A binder for this site faces two kinds of chemistry side by side. The target, a UVR domain-containing protein from unclassified Candidatus Gracilibacteria, presents a strongly acidic loop and its flanking helices next to a helix bearing both aliphatic residues and lysines. Covering that surface means burying nonpolar atoms without stranding charges away from water.

Target: MNDYLTRTIAHYVEEGELDSDQADEAEERLRSRDDLDDAIDNEDFDKAQKIIENVINQVTEETKKILKK

Starting binder, a 92-residue minibinder: MSPEQLDVLYRWIAQFVFLLRKNGYNELADEFEAILVKAVNAPNPYPYLVQLGKLFEKHSKVVDEIKRAPPKNAENIDLILEALKEIVEEFS

Predicted structure:
Amino acid sequence: MNDYLTRTIAHYVEEGELDSDQADEAEERLRSRDDLDDAIDNEDFDKAQKIIENVINQVTEETKKILKK
Amino acid sequence: MSPEQLDVLYRWIAQFVFLLRKNGYNELADEFEAILVKAVNAPNPYPYLVQLGKLFEKHSKVVDEIKRAPPKNAENIDLILEALKEIVEEFS
Repeated sequence: MNDYLTRTIAHYVEEGELDSDQADEAEERLRSRDDLDDAIDNEDFDKAQKIIENVINQVTEETKKILKK
Repeated sequence: MSPEQLDVLYRWIAQFVFLLRKNGYNELADEFEAILVKAVNAPNPYPYLVQLGKLFEKHSKVVDEIKRAPPKNAENIDLILEALKEIVEEFS
């Protein structure tokens, strides 16, 4: 469980798409999601990826709003 | 800029430094990082933010390359450039 989520988030950081604070926030939100846990348990990685991407987009858009103020 | 806005700006410039190193621009990354560290630690960061803005302008071709090679970062980098350009204009 945590290995898949942690490695996926680390990939976004390694690609420069998330900073470390965004990564911590995204992982915190994603660890609380039962639907992500269920998708991973069922090996539905297409669904798991969509859930993760949605949260990452939420976190990055929130950060952009701070700078745009 | 508010302290919150400066925090985002510093984090995104640090991320840009990481991307420079990932793409092989290590000497340029060192140059950006040295100025960034001074800005973060200074009571008045604006002279160093001006230096960063000018350094971004000087290396626009490399900046354009970084914007494409992860394209999701293009908007973030444009926001950095806009913020630093305003600072350069105000304090130069």

All structures and binding outcomes here are predicted, and none is measured. Each design is compared with its parent, the best binder up to that point.

## Design 1: F18N/N76V

Variant F18N/N76V has a predicted affinity matching the parent's. In the parent, binder Phe18 lies against target Glu14, and binder Asn76 grazes target Lys64. The variant cannot be placed reliably, so the tie says little about either contact, and the parent stays.

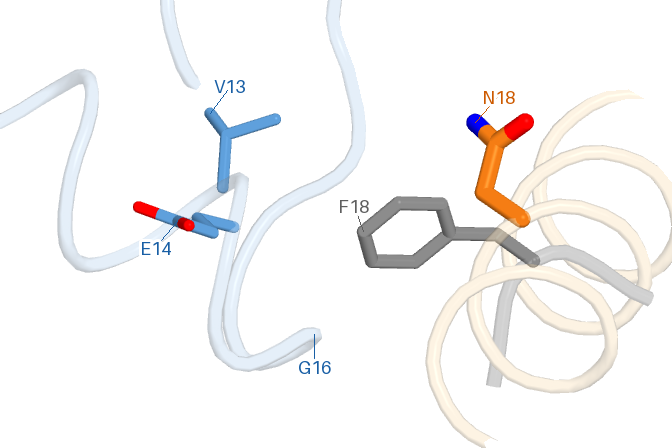
F18N near target Val13, Glu14 and Gly16, with the old side chain gray, the new one orange and target residues blue. Dashes in these pictures mark polar contacts in a single prediction; the text counts only contacts that most of the models share.

## Design 2: Q51E

Upon Q51E, the complex is predicted to form as readily as before. Neither side chain at this helix 3 position holds a target contact, which may be why the added charge is tolerated. Binder Gln15 and Lys72 lose some packing, at no evident cost. The parent stays.

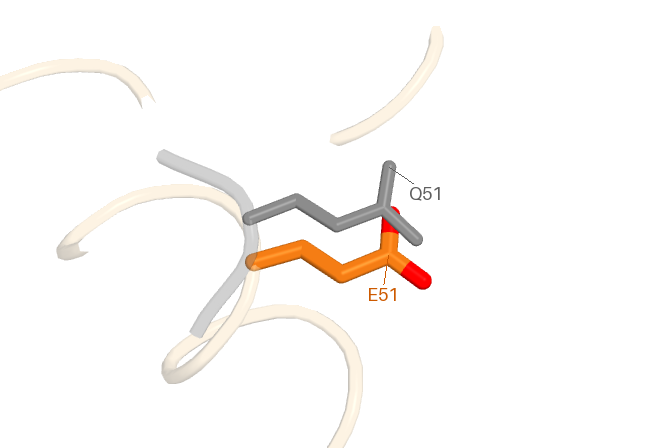
Q51E, with no target residue close enough to draw.

## Design 3: R68K

The R68K variant is likely to bind about as well as the parent. This helix 4 substitution preserves the charge, and neither residue engages the target. Binder Lys72 again slips off target Glu17, and the substitution is set aside.

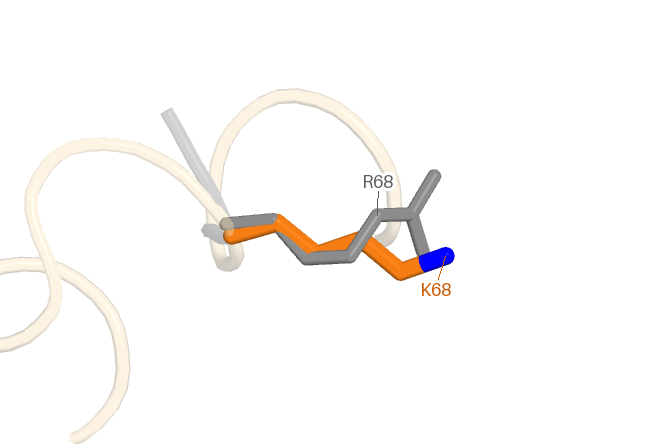
R68K, with no target residue within drawing range.

## Design 4: Y10M

For Y10M, computed affinity is level with the parent's. Binder Tyr10, on helix 1, has no lasting target contact to lose. The variant's pose is uncertain, leaving the role of methionine unknown, so tyrosine stays.

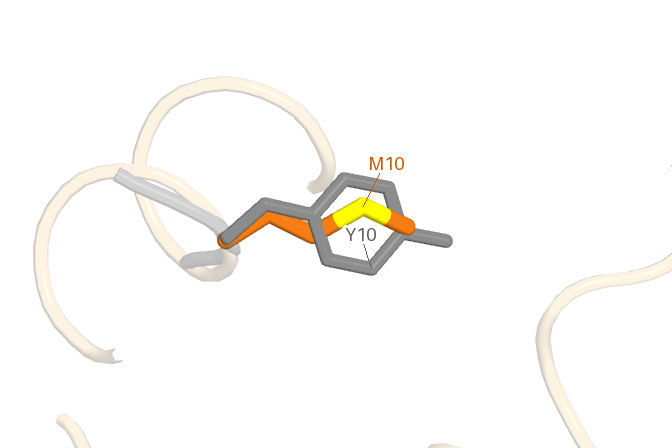
Y10M, with no target residue near enough to show.

## Design 5: R11E/K22D

With R11E/K22D, the modelled complex forms less readily. In the parent's helix 1, Arg11 makes salt bridges with target Asp19 and Asp21, while Lys22 pairs with target Glu15 and hydrogen-bonds to the Glu14 backbone. No dependable pose emerges, but reversing both charges plausibly turns attraction into repulsion. The pair is rejected.

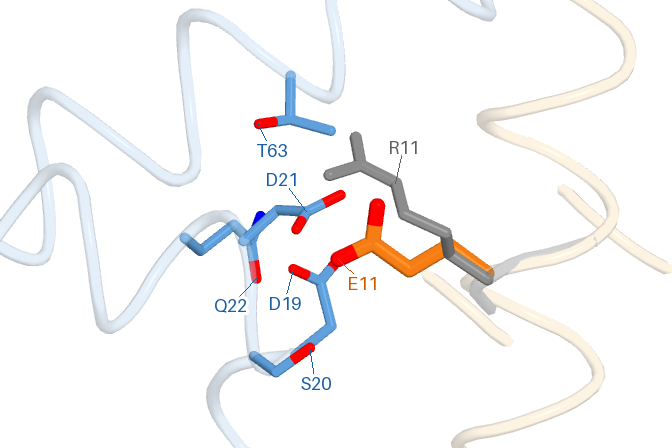
R11E, laid onto the parent's pose, near target Asp19, Asp21 and Gln22.

## Design 6: L19Q/E75H

The L19Q/E75H variant is expected to bind less avidly than the parent. Binder Leu19 only brushes target Glu15 and Gly16, whereas Glu75, on helix 5, forms a salt bridge with target Lys64 despite lying near the like-charged Glu61. Losing that bridge could matter, but the pose is unresolved and the substitutions cannot be separated. Both are dropped.

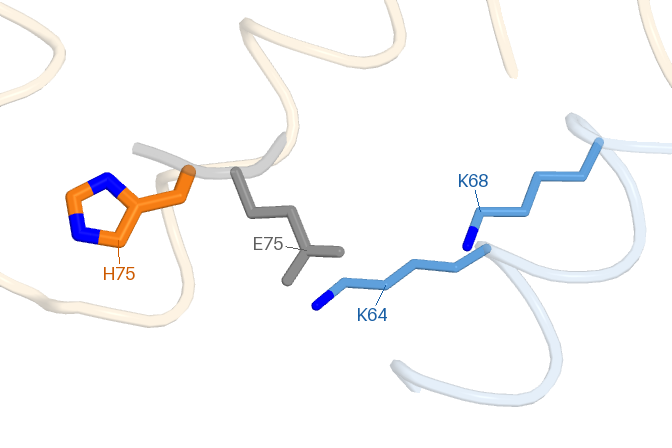
E75H beside target Lys64 and Lys68.

## Design 7: P70A

Variant P70A matches the parent in predicted affinity. Binder Pro70 sits in a loop, just reaching target Glu15, and alanine makes no stable contact. Binder Phe18 gains packing on target Gly16, while Lys22 loses its backbone hydrogen bond. The proline ring seems dispensable, but the parent stays.

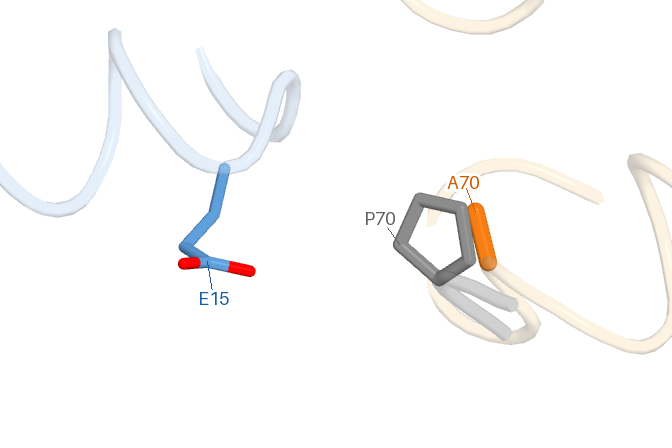
P70A near target Glu15.

## Design 8: P70K

Upon P70K, the complex is predicted to form more readily. Where proline made a glancing contact, lysine forms a salt bridge with target Glu15 and hydrogen-bonds to its backbone. Since alanine brought no gain, the benefit probably comes from lysine's reach and charge. This design becomes the parent.

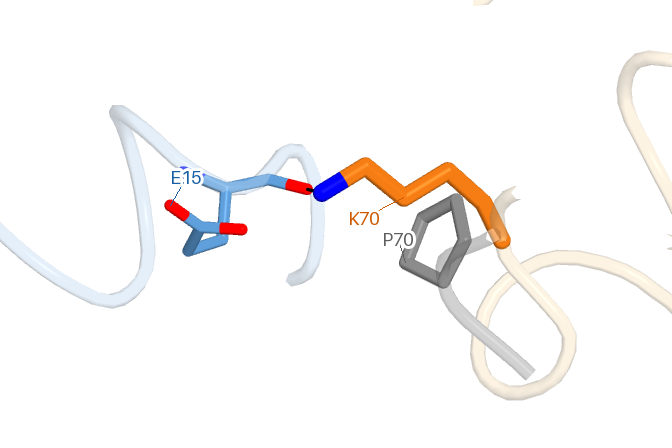
P70K near target Glu15.

## Design 9: N23K

The N23K variant is likely to bind about as well as its parent. Neither residue at this helix 1 position keeps hold of the target, suggesting that extra positive charge needs a partner within reach. Asn23 is retained.

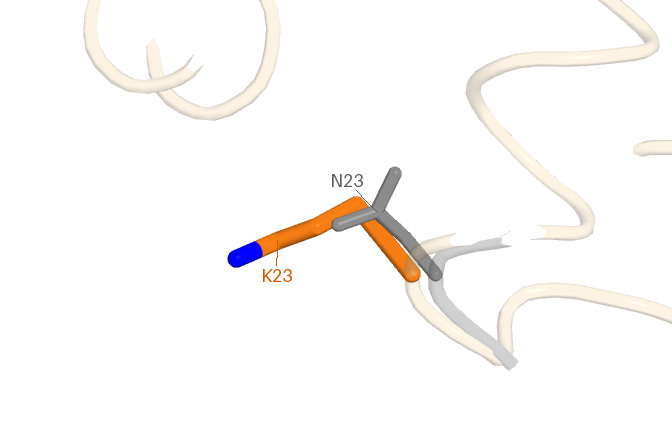
N23K, with no target residue close enough to appear.

## Design 10: Q15V

Variant Q15V shows increased predicted affinity. Binder Gln15, on helix 1, packs against target Gly16 and hydrogen-bonds to the backbone of Gly16 and Leu18. Valine gives up those bonds but rests on both Gly16 and Asp19. A compact nonpolar group may fit this loop better, with no amide to strip of water. Val15 is carried forward.

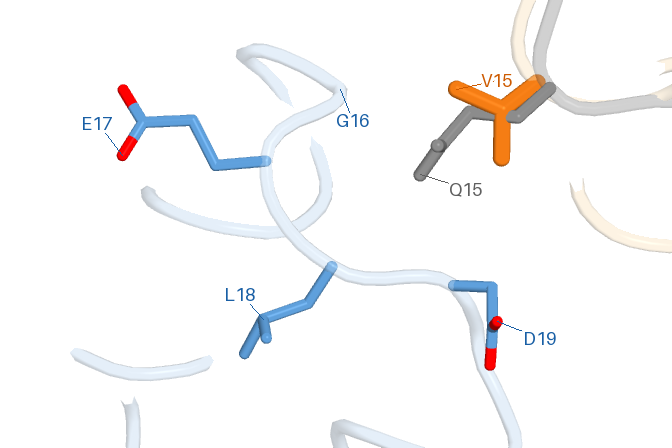
Q15V against target Gly16, Glu17, Leu18 and Asp19.

## Design 11: V15G

After V15G, the modelled complex forms less readily. Glycine loses the packing on target Gly16 and Asp19, and it also tends to destabilize helices. Binder Glu75 no longer lies near target Glu61, but any relief from repulsion appears insufficient. Valine stays.

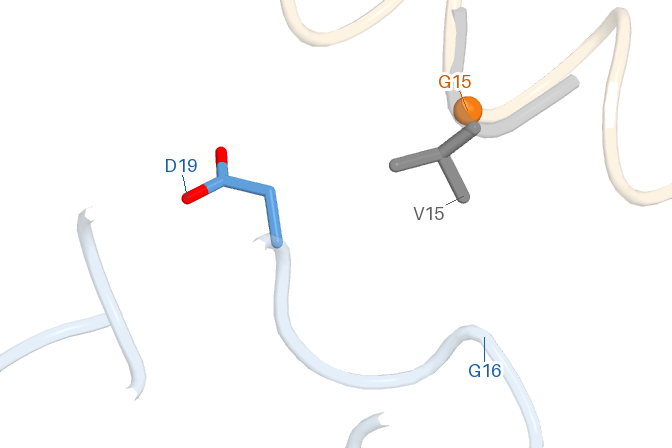
V15G beside target Gly16 and Asp19.

## Design 12: V8T/E75Y

The V8T/E75Y variant is expected to bind far less avidly than the parent. Binder Val8, on helix 1, nestles against target Thr63, Ile66 and Leu67, and Glu75 bridges target Lys64 and Lys68. Threonine would bring a hydroxyl into a largely nonpolar patch, and tyrosine would remove the charge pairing. Either could be responsible, and the pose is unreliable. Neither is kept.

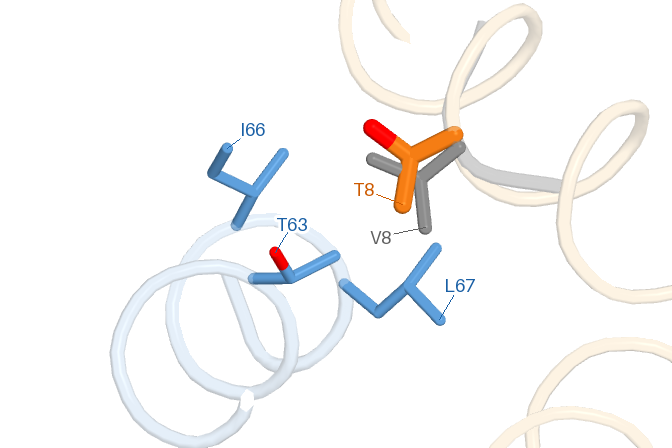
V8T near target Thr63, Ile66 and Leu67.

## Design 13: R11K/N76H

For R11K/N76H, computed affinity falls. Binder Lys11 keeps the salt bridge to target Asp21 but loses Asp19, while His76 trades a faint contact with target Lys64 for equally faint ones around Gly16 and Glu17. Binder Lys72 and Glu75 also each lose a salt bridge, so the cause may be spread across the interface. The parent stays.

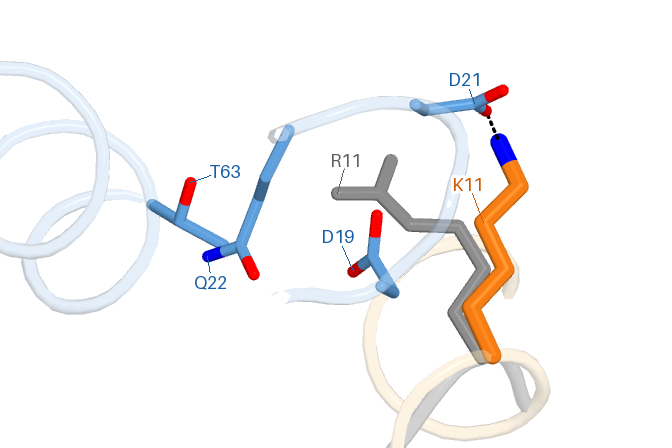
R11K near target Asp19, Asp21, Gln22 and Thr63.

## Design 14: V8Y/W12E

Upon V8Y/W12E, the complex is predicted to form far less readily. Binder Val8 and Trp12, one helical turn apart, together cover target Thr63, Lys64, Ile66 and Leu67. Tyrosine may crowd this patch, and glutamate would replace a large ring with a charge, though without a trustworthy pose both explanations are tentative. The design is discarded.

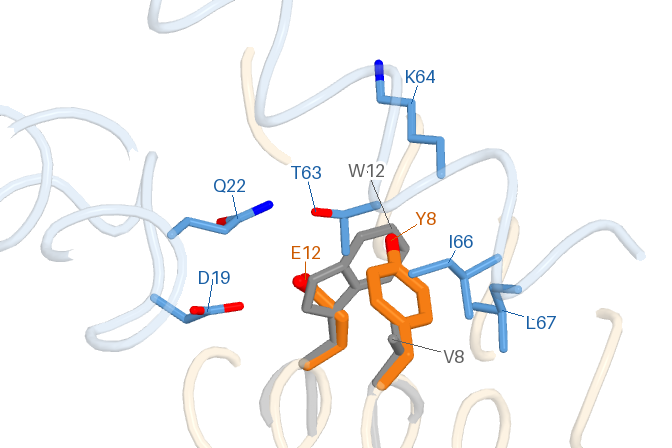
V8Y/W12E, laid onto the parent's pose, near target Thr63, Lys64, Ile66 and Leu67.

## Design 15: W12F/V17I

The W12F/V17I variant is likely to bind far more avidly than the parent. Binder Phe12 packs on target Thr63, Lys64 and Leu67, just as tryptophan did, and neither residue at position 17 has a steady target contact. The contacts therefore do not explain the gain. The smaller ring might fit better, or isoleucine might stabilize the binder's fold. Both pass into the new parent.

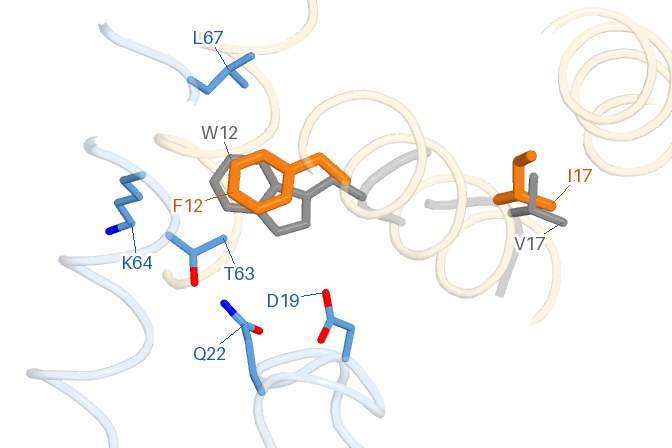
W12F/V17I, with target Asp19, Gln22, Thr63, Lys64 and Leu67.

## Design 16: R11K

Variant R11K has lower predicted affinity than the parent. Lysine still touches target Asp19 but forms a salt bridge only with Asp21. Made alone, this substitution suggests that charge is not enough: arginine's broad guanidinium group can span both carboxylates. Arg11 stays.

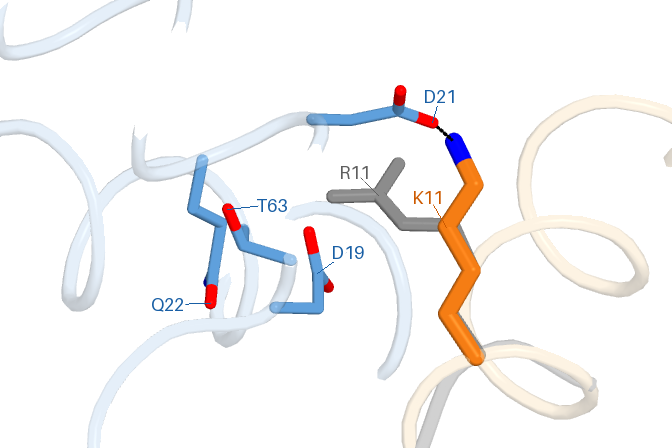
R11K beside target Asp19, Asp21, Gln22 and Thr63.

## Design 17: F12M/F18H

With F12M/F18H, the modelled complex forms less readily. Of the three target residues under binder Phe12, methionine keeps only Leu67, which binder Val8 now loses. His18 gains a hydrogen bond to the target's Glu14 backbone but leaves Gly16. Reduced packing may outweigh the new salt bridges from binder Lys22 and Lys70, though neither substitution is isolated. The parent stays.

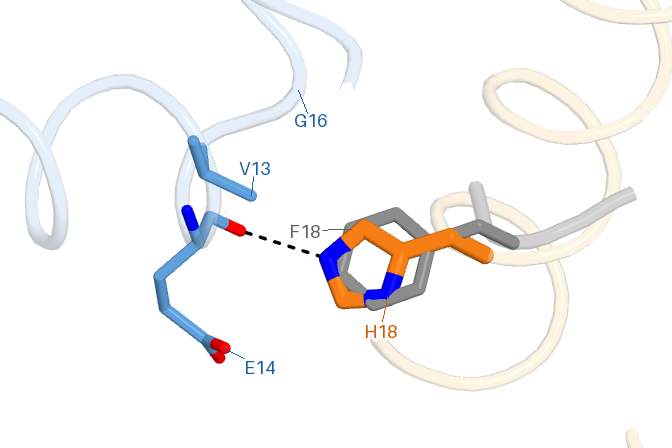
F18H near target Val13, Glu14 and Gly16.

## What this target wants

The best binder is design 15, which carries W12F/Q15V/V17I/P70K. It is predicted to bind far better than the starting design, with a confidently modelled interface.

Final binder: MSPEQLDVLYRFIAVFIFLLRKNGYNELADEFEAILVKAVNAPNPYPYLVQLGKLFEKHSKVVDEIKRAKPKNAENIDLILEALKEIVEEFS

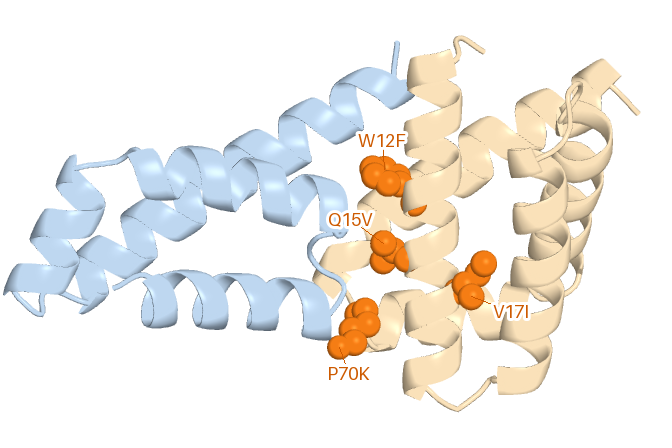
The final complex, with the target pale blue, the binder pale orange and side chains that differ from the start as orange spheres.

The predictions favor a nonpolar face on binder helix 1, with Val8 and Phe12 covering the target patch around Thr63 and Leu67, and a compact Val15 against target Gly16 and Asp19. Binder Phe18 extends this face to target Glu14, though its importance is unsettled, and the benefit of Phe12 remains inseparable from that of Ile17.

Around that face, the predictions favor charges with specific partners. The clearest are binder Arg11, spanning target Asp19 and Asp21, and Lys70, reaching target Glu15. Binder Lys72 pairs with target Glu17, and Glu75 with target Lys64 and Lys68, although neither is varied alone.

The models argue against lysine at binder position 11 and glycine at 15. Less directly, they discourage acids facing the acidic loop, polar replacements at 8 and 12, and removing the charge at 75. Substitutions made alone at positions out of the target's reach bring no predicted gain.